# Fitting an antibody to a charged site on a B3 domain

A surface that mixes lysine and arginine with glutamate poses a chemical problem: a binder must complement both kinds of charge while compensating for the water it displaces. Here that surface spans strands, loops and part of a helix in a TF-B3 domain-containing protein from rosids, and the binder is an antibody Fv.

Target sequence: MAIFSKILTKTDAEKRLSVPIKFLKSLPPFKSGHAVDFQAKDERGKVWTFQCSTRKKGRYKKPVLSKGWLAFANKKKLKVGDKIVFYKGRHQETEKPFYGVRVEREIKILGAVIGYMNP

Starting antibody: VH: EVQLVQSGAEVKKPGESLNISCKASGYSFTQHSIAWVRQLPGKGLEWMGIIYPGRLRTRYSPSFQGQVTISADKSISTAYLQWRSLKASDSAVYYCARNSLKISALDLWGRGTLVTVSS VL: QSVLTQPPSVSGAPGQRVTISCAGSSSNLGSRNGVYWYQQLPGTAPKLLIYGNDDRPSGVPDRFSGSKSGTSASLAITGLQAEDEADYYCQSRLDLYSTTQVFGTGTKVTVL

Predicted structure:
């Protein structure tokens, strides 16, 4: 069950991931004011720890994934145009919820999307 | 030290029961799972099954379903592999291994338990 | 019965590069699941060499590398050394959410 997906911008791929405000409702409660750590498992089976934080920028709050995100982006060699997907699942063996993360990369011929790959 | 300590070698006759053990130390037993792996003489590795110590749920390879019982005792951080009635074809080395929740890999192995079943 | 097929043996001289293939199917290696590699030195327990297709645990030299493409995976050993003489096993899960796993048939690496 997908929580959100997003096509990555340059800032997303290179620094921090801006996330929709609705994503905050899917996370554990903030324990240190404006930030919370959470774990997400990628499809290769590796667990990544991300920090979601909210900061004012002008008159708007901007939730972002900051701590942990760059390591993930570098490992997956994220590019502008890649699609990030965060989803919620349940372990069949423990029935505990988990967060999942995956990356979808378009395969194009002559500007047409013919499929996707997962880095 | 983080380690898995397996019970000693066993010499048995066909039809006898057997319970071999795998004691975990140096880490939180309930935060990871324990898999069992058989290696027949001169052969490769065979994944037998896994136990999740939290709720003691098990999964077996189809080849081993009904042939052995995997169990655990959380109070002493120990997993078990049990036979009700051994066969000569059960002669093998049996490894326990921790399946890390962080990387989904067998990252810590016991030294193995040699089981010899002969008349 | 294994669903991951490896060559029974490969060999190389010291300093050379050898590769070990692991052939699977669309349901295991053709899926998004990770591939894992284990080294078993003679008379010892296996140890984790590669996880998640291409990651190395601490203490594993960078002359070991893994990759996955299509329904196949590969382990490469560069700068082959005498202590690399061992059996090597790939491993995969049957699907993303299953804990049912399978080892490959195993490959003996011989250093000439």
């Amino acid at each position: 069950m997908a929580i959100f997906s997003k096509i990555l911008t340059k800032t997303d791929a290179e620094k921090r991931l801006s996330v929709p405000i609705k994503f905050l409702k899917s996370l554990p409660p903030f324990k240190s004011g404006h930030a919370v750590d959470f774990q997400a498992k990628d499809e290769r089976g590796k667990v990544w720890t991300f920090q979601c934080s909210t900061r004012k920028k002008g008159r708007y709050k901007k939730p972002v994934l900051s701590k942990g995100w760059l390591a993930f982006a570098n490992k997956k060699k994220l590019k502008v145009g890649d699609k990030i997907v965060f989803y919620k699942g349940r372990h069949q063996e423990t029935e505990k919820p988990f967060y999942g993360v995956r990356v979808e990369r378009e395969i194009k011929i002559l500007g047409a999307v013919i499929g996707y790959m997962n880095p | 030290e983080v380690q898995l300590v397996q019970s000693g070698a066993e010499v048995k006759k066909p039809g006898e029961s057997l319970n071999i053990s795998c004691k975990a130390s140096g880490y939180s037993f309930t935060q990871h799972s324990i898999a069992w792996v058989r290696q027949l003489p001169g052969k490769g590795l065979e994944w037998m099954g896994i136990i999740y110590p939290g709720r003691l749920r098990t999964r077996y390879s189809p080849s081993f379903q009904g042939q052995v019982t995997i169990s655990a005792d959380k109070s002493i951080s120990t997993a078990y592999l049990q036979w009700r009635s051994l066969k000569a074809s059960d002669s093998a080395v049996y490894y326990c291994a921790r399946n890390s929740l962080k990387i989904s890999a067998l990252d810590l192995w016991g030294r193995g338990t040699l089981v010899t079943v002969s008349s | 019965q294994s669903v991951l097929t490896q060559p029974p043996s490969v060999s190389g001289a010291p300093g050379q590069r050898v590769t070990i293939s692991c052939a699977g199917s669309s349901s295991n290696l053709g899926s998004r699941n990770g591939v894992y590699w284990y080294q078993q030195l003679p008379g010892t327990a296996p140890k984790l060499l590669i996880y998640g297709n291409d990651d190395r645990p601490s203490g594993v030299p960078d002359r070991f590398s893994g990759s996955k493409s299509g329904t196949s995976a590969s382990l490469a050993i560069t700068g082959l050394q005498a202590e690399d003489e061992a059996d090597y096993y790939c491993q995969s899960r049957l699907d993303l959410y299953s804990t049912t796993q399978v080892f490959g048939t195993g490959t003996k690496v011989t250093v000439l």

All structures and binding outcomes here are computed by a model, not measured. Residues are numbered sequentially along each chain, without an antibody numbering scheme. The parent sequence is the best design at the start of each round.

## Round 1

Q: What follows from changing light-chain arginine 32 to phenylalanine?

A: The predicted effect is strongly negative, and the parent sequence stays. In CDR-L1, Arg32 forms a salt bridge with target Glu43 and rests against Asn118, though it lies near the target's like-charged Arg102. The variant cannot be placed reliably, suggesting that the lost contacts outweigh any relief from repulsion.

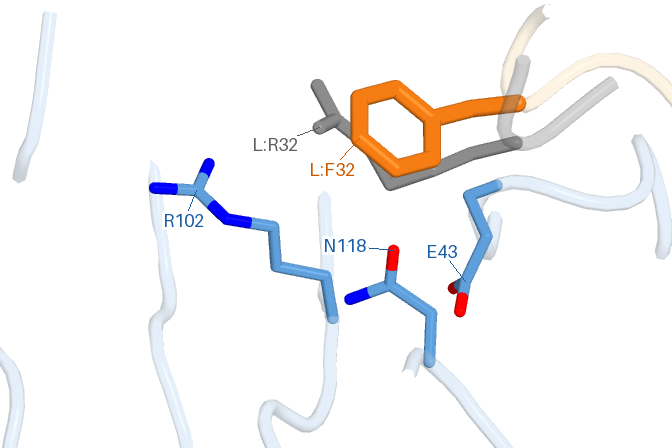
Light-chain arginine 32 to phenylalanine, with the old side chain gray, the new one orange, and target Glu43, Arg102 and Asn118 blue. Only one of the repeated predictions is pictured each time, with dashes for its possible hydrogen bonds; some don't hold up in repeat predictions, and the text doesn't count them.

## Round 2

Q: How does light-chain glycine 34 to valine fare?

A: It is expected to enhance affinity and is carried forward. This CDR-L1 glycine only grazes target Glu43 and Arg44, whereas valine packs against Arg44, plausibly covering its hydrocarbon stem. Light-chain Leu96 and Tyr97 also gain contact with target Lys41 and Gln92, respectively, although heavy-chain Arg57 and Ser104 lose hydrogen bonding to target Glu93 and Lys41.

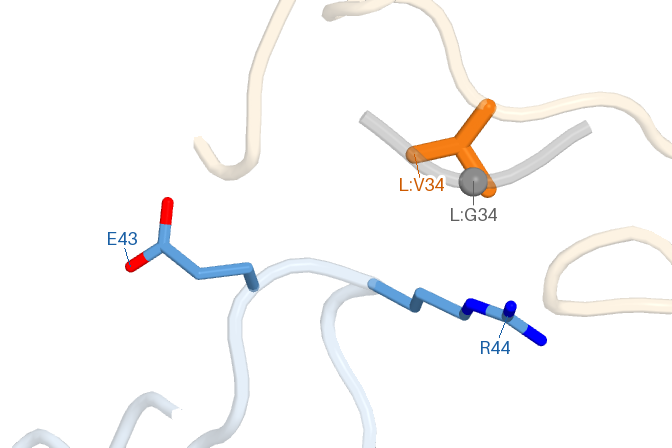
Light-chain glycine 34 to valine, beside target Glu43 and Arg44.

## Round 3

Q: What happens with heavy-chain tyrosine 52 to histidine, heavy-chain leucine 101 to isoleucine and light-chain arginine 93 to phenylalanine?

A: The combination ranks far worse and is dropped. In the parent sequence, Tyr52 lies against target Glu93, the Leu101 backbone hydrogen-bonds to target Lys41, and Arg93 has no stable target partner. The variant's binding geometry is uncertain, so contacts cannot identify the cause.

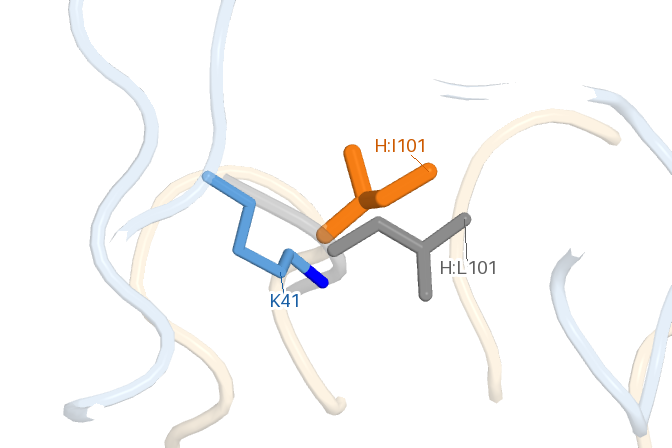
Heavy-chain leucine 101 to isoleucine, with target Lys41.

## Round 4

Q: What comes of heavy-chain tyrosine 52 to arginine, heavy-chain arginine 55 to tyrosine and light-chain valine 34 to isoleucine?

A: The modelled interface deteriorates sharply, and none is kept. In CDR-H2, position 52 gives up packing on target Glu93 and merely brushes Thr94. Position 55 trades a salt bridge with target Glu95 for contact with Thr94 and Lys96, while heavy-chain Arg57 also loses its bridge to Glu95. Light-chain Ile34 still meets target Arg44. The CDR-H2 rearrangement may be responsible, but no replacement is isolated.

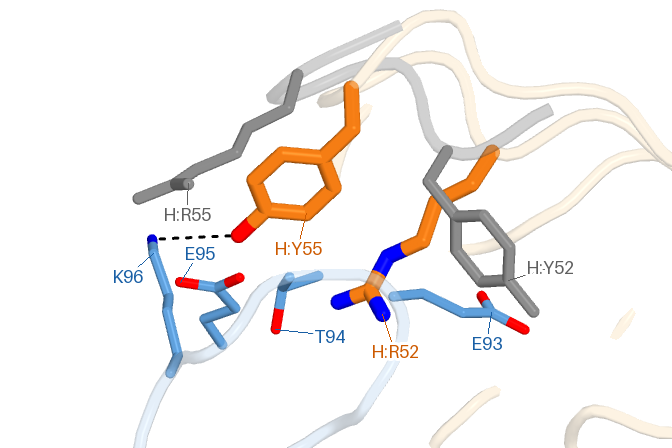
Heavy-chain arginine 55 to tyrosine and tyrosine 52 to arginine, with target Glu93, Thr94, Glu95 and Lys96.

## Round 5

Q: How does the model respond to light-chain asparagine 53 to aspartate?

A: It finds the variant much less likely to bind, so asparagine stays. A glancing CDR-L2 contact with target Arg44 becomes a salt bridge, and heavy-chain Ser104 regains its hydrogen bond to target Lys41. However, the light-chain Gly52 backbone loses its bond to Arg44. The added charge may draw that arginine out of a more favorable arrangement.

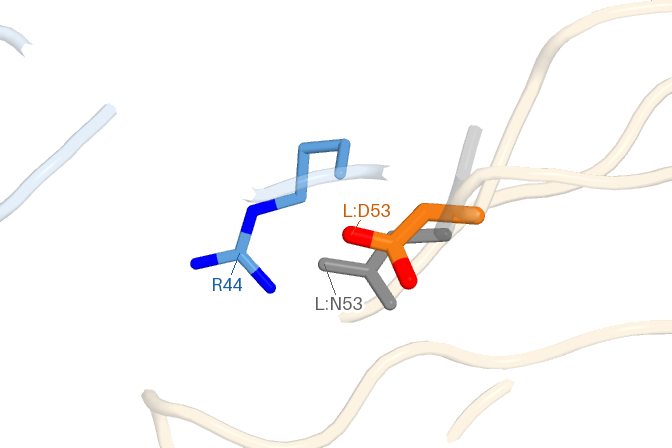
Light-chain asparagine 53 to aspartate, beside target Arg44.

## Round 6

Q: What is the effect of light-chain aspartate 55 to asparagine?

A: It is expected to reduce affinity greatly and is discarded. Asp55 in CDR-L2 forms a salt bridge with Lys75 on a target helix. Asparagine is similar in size but neutral, and the variant has no dependable pose, which suggests that the charge matters.

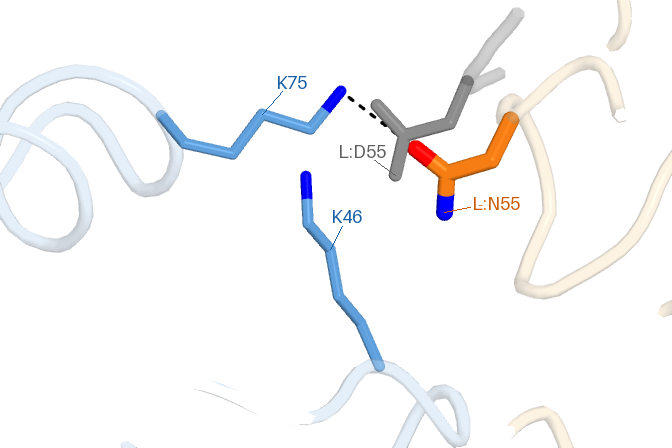
Light-chain aspartate 55 to asparagine, with target Lys46 and Lys75.

## Round 7

Q: What does heavy-chain tyrosine 52 to histidine do alone?

A: Predicted binding is about the same, and tyrosine stays. Histidine preserves packing against target Glu93 and adds Thr94, so either ring seems adequate. The decline in round 3 therefore probably involves the other replacements.

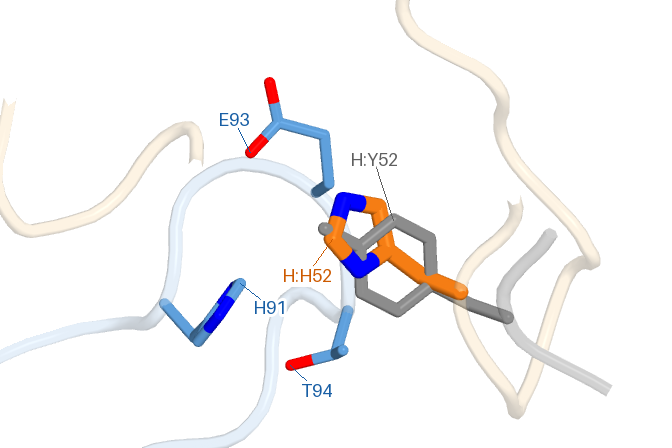
Heavy-chain tyrosine 52 to histidine, with target His91, Glu93 and Thr94.

## Round 8

Q: How do heavy-chain arginine 57 to tyrosine, heavy-chain lysine 102 to arginine and light-chain arginine 93 to glutamine fare together?

A: They rank far worse, leaving the parent sequence in place. Beforehand, Arg57 pairs with target Glu95 and Lys102 bonds backbone to backbone with target Val47; afterward, no convincing complex emerges. Losing the salt bridge may matter. Light-chain Arg93, also replaced in round 3, might instead support the antibody's loops without steadily touching the target.

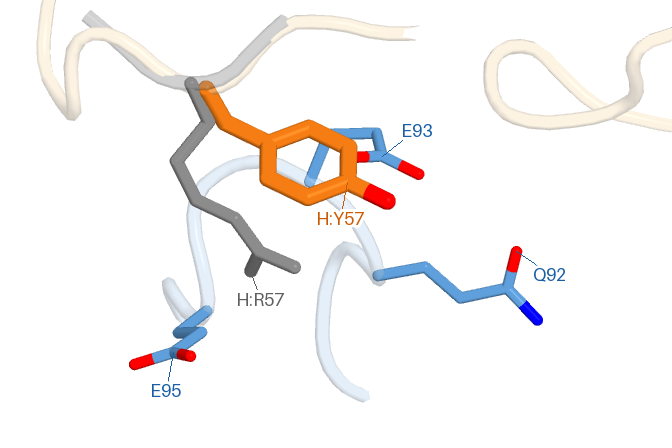
Heavy-chain arginine 57 to tyrosine, overlaid on the parent pose with target Gln92, Glu93 and Glu95.

## Round 9

Q: What results from heavy-chain leucine 101 to arginine, light-chain asparagine 53 to leucine and light-chain leucine 96 to phenylalanine?

A: By the model, binding becomes far less likely, and the set is dropped. In the parent sequence, the Leu101 backbone bonds to target Lys41, Asn53 skims target Arg44, and Leu96 nestles against target Lys41 through Gly45, apart from Arg44. Arginine might repel Lys41, or phenylalanine might crowd the site, but there is no trustworthy pose to check either idea.

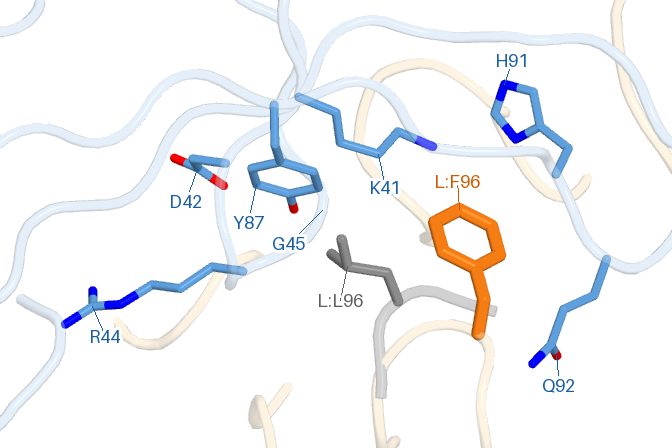
Light-chain leucine 96 to phenylalanine, overlaid on the parent pose with target residues including Lys41, Asp42 and Gly45.

## Round 10

Q: What about light-chain valine 34 to glycine with light-chain tyrosine 97 to phenylalanine?

A: The predicted effect is negative, and neither is kept. Glycine surrenders the packing against target Arg44, while the CDR-L3 ring keeps target Phe98 but exchanges Gln92 for Tyr87. Elsewhere, light-chain Arg32 gains a salt bridge to target Glu43, and heavy-chain Arg57 loses its bridge to target Glu95. Round 2 suggests that removing valine contributes.

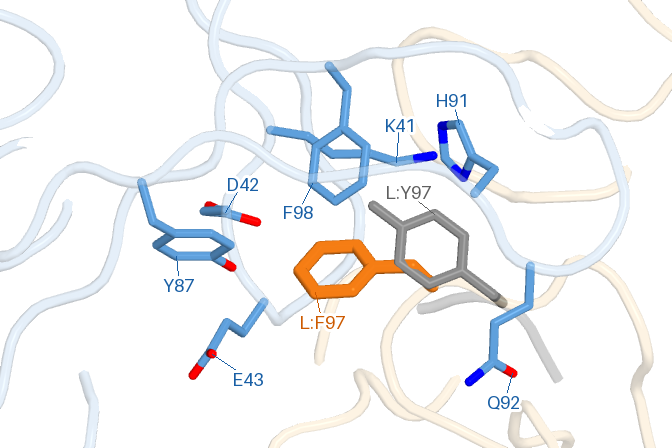
Light-chain tyrosine 97 to phenylalanine, with target residues including Tyr87, Gln92 and Phe98.

## Round 11

Q: Where does heavy-chain arginine 55 to tyrosine with light-chain leucine 96 to serine rank?

A: It ranks better and becomes the parent sequence. Tyr55 gives up the salt bridge with target Glu95 to lie against Thr94 and Lys96, while Ser96 loses leucine's contacts. The antibody shifts, bringing heavy-chain Tyr52 against target His91 and moving heavy-chain Arg57 from target Glu95 to the Glu93 backbone. Since Tyr55 makes the same contacts in round 4, its packing alone does not explain the outcome.

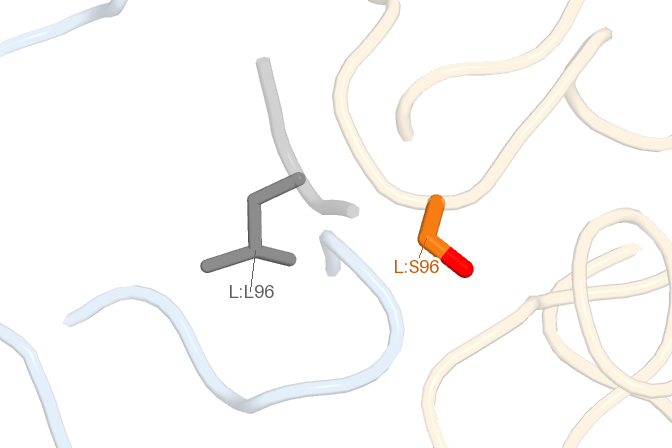
Light-chain leucine 96 to serine, with the earlier antibody overlaid on the new pose and no target residue close enough to draw.

## Round 12

Q: What does heavy-chain glycine 54 to aspartate bring?

A: The predicted effect is roughly neutral, so glycine stays. Neither residue keeps contact with the target from this CDR-H2 position, which probably leaves the new charge without a partner.

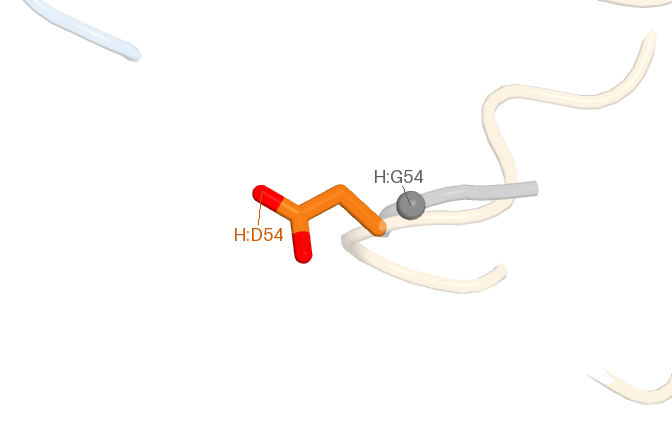
Heavy-chain glycine 54 to aspartate, with no target residue near enough to show.

## Round 13

Q: What follows from heavy-chain leucine 101 to tyrosine, heavy-chain lysine 102 to asparagine and light-chain tyrosine 97 to leucine?

A: The modelled interface improves, and all are carried forward. In CDR-H3, Leu101 only grazes target Gly45 and Val47. Tyr101 packs against target Lys41, Val47 and His91, hydrogen-bonding to His91 and, through its own backbone, to Lys41. Asn102 preserves the backbone bond to Val47. Light-chain position 97 loses its backbone bond to target Gln92, while light-chain Arg32 regains the bridge to target Glu43. Tyrosine's broad ring and polar tip plausibly help, though their contribution is not isolated.

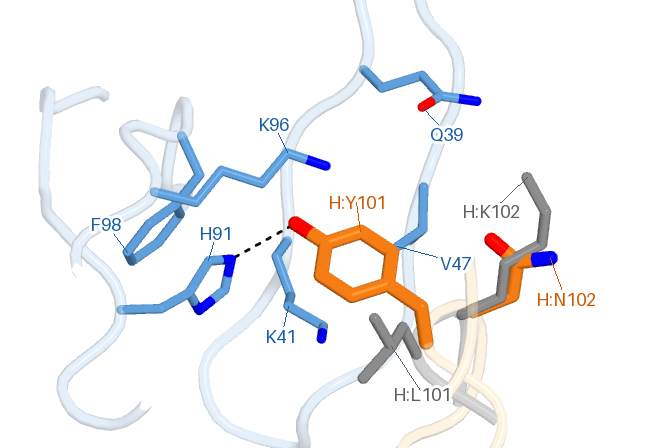
Heavy-chain leucine 101 to tyrosine and lysine 102 to asparagine, with target residues including Lys41, Val47 and His91.

## Round 14

Q: How do heavy-chain arginine 57 to leucine, heavy-chain arginine 59 to threonine and light-chain arginine 32 to threonine affect the design?

A: Affinity is expected to fall steeply, so the arginines remain. Arg57 bonds to the backbone of target Glu93, Arg59 leans on that glutamate, and Arg32 pairs with target Glu43. Without them the model finds no reliable placement, perhaps because shorter, neutral side chains complement these acidic loops poorly.

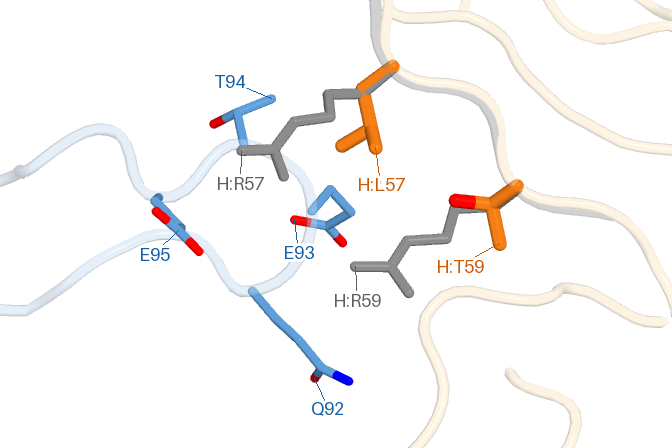
Heavy-chain arginine 57 to leucine and arginine 59 to threonine, overlaid on the parent pose with target Gln92 through Glu95.

## Round 15

Q: What happens with heavy-chain histidine 32 to aspartate?

A: The variant ranks about level with the parent sequence and is not adopted. Neither CDR-H1 residue steadily engages the target. Heavy-chain Asn102 gains packing against target Val47, without evident benefit.

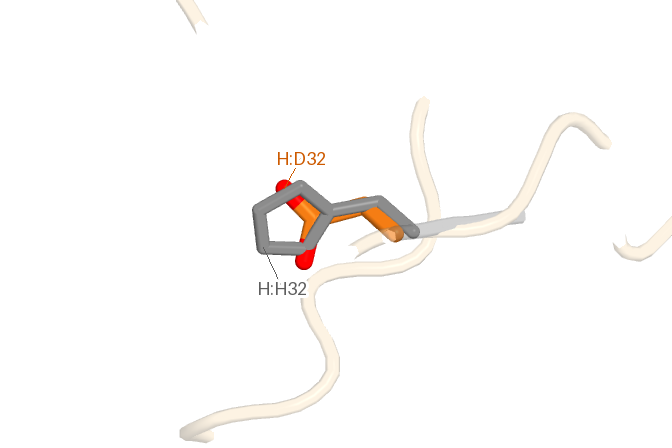
Heavy-chain histidine 32 to aspartate, with no target residue within drawing range.

## What this target wants

The best design comes from round 13 and also carries the replacements from rounds 2 and 11. It ranks far better than the start, and its interface is confidently predicted.

Final antibody: VH: EVQLVQSGAEVKKPGESLNISCKASGYSFTQHSIAWVRQLPGKGLEWMGIIYPGYLRTRYSPSFQGQVTISADKSISTAYLQWRSLKASDSAVYYCARNSYNISALDLWGRGTLVTVSS VL: QSVLTQPPSVSGAPGQRVTISCAGSSSNLGSRNVVYWYQQLPGTAPKLLIYGNDDRPSGVPDRFSGSKSGTSASLAITGLQAEDEADYYCQSRLDSLSTTQVFGTGTKVTVL

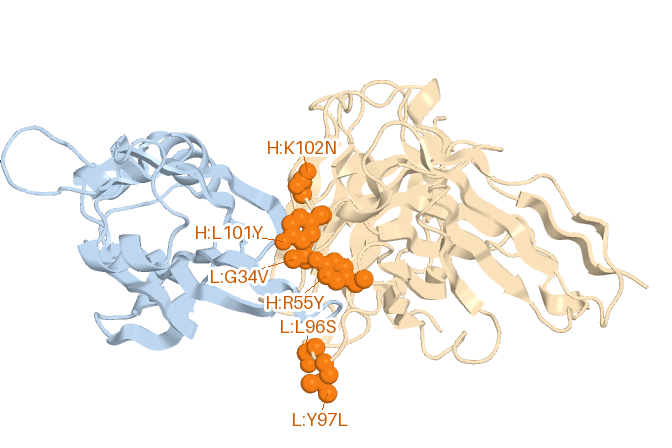
The final complex, with the target pale blue, the antibody pale orange and side chains that differ from the start as orange spheres.

On the light chain, the predictions favor matched charges: Arg32 facing target Glu43, Asp54 facing target Arg44 and Lys75, and Asp55 facing Lys75. They also favor a compact hydrophobic side chain, valine, at light-chain position 34 against target Arg44.

On the heavy chain, the favored design sets rings at positions 52 and 55 against target Glu93, Thr94 and Lys96, with Arg57 and Arg59 also meeting Glu93. Heavy-chain Tyr101 combines packing with hydrogen bonding on the target's strands, position 102 holds target Val47 through its backbone, and the small, polar Ser104 bonds to target Lys41 and Gly45.

The predictions argue against neutralizing light-chain Asp55, putting phenylalanine at light-chain position 32, or removing the interface arginines together. They also disfavor aspartate at light-chain position 53, where a new salt bridge to target Arg44 comes with the loss of a backbone hydrogen bond.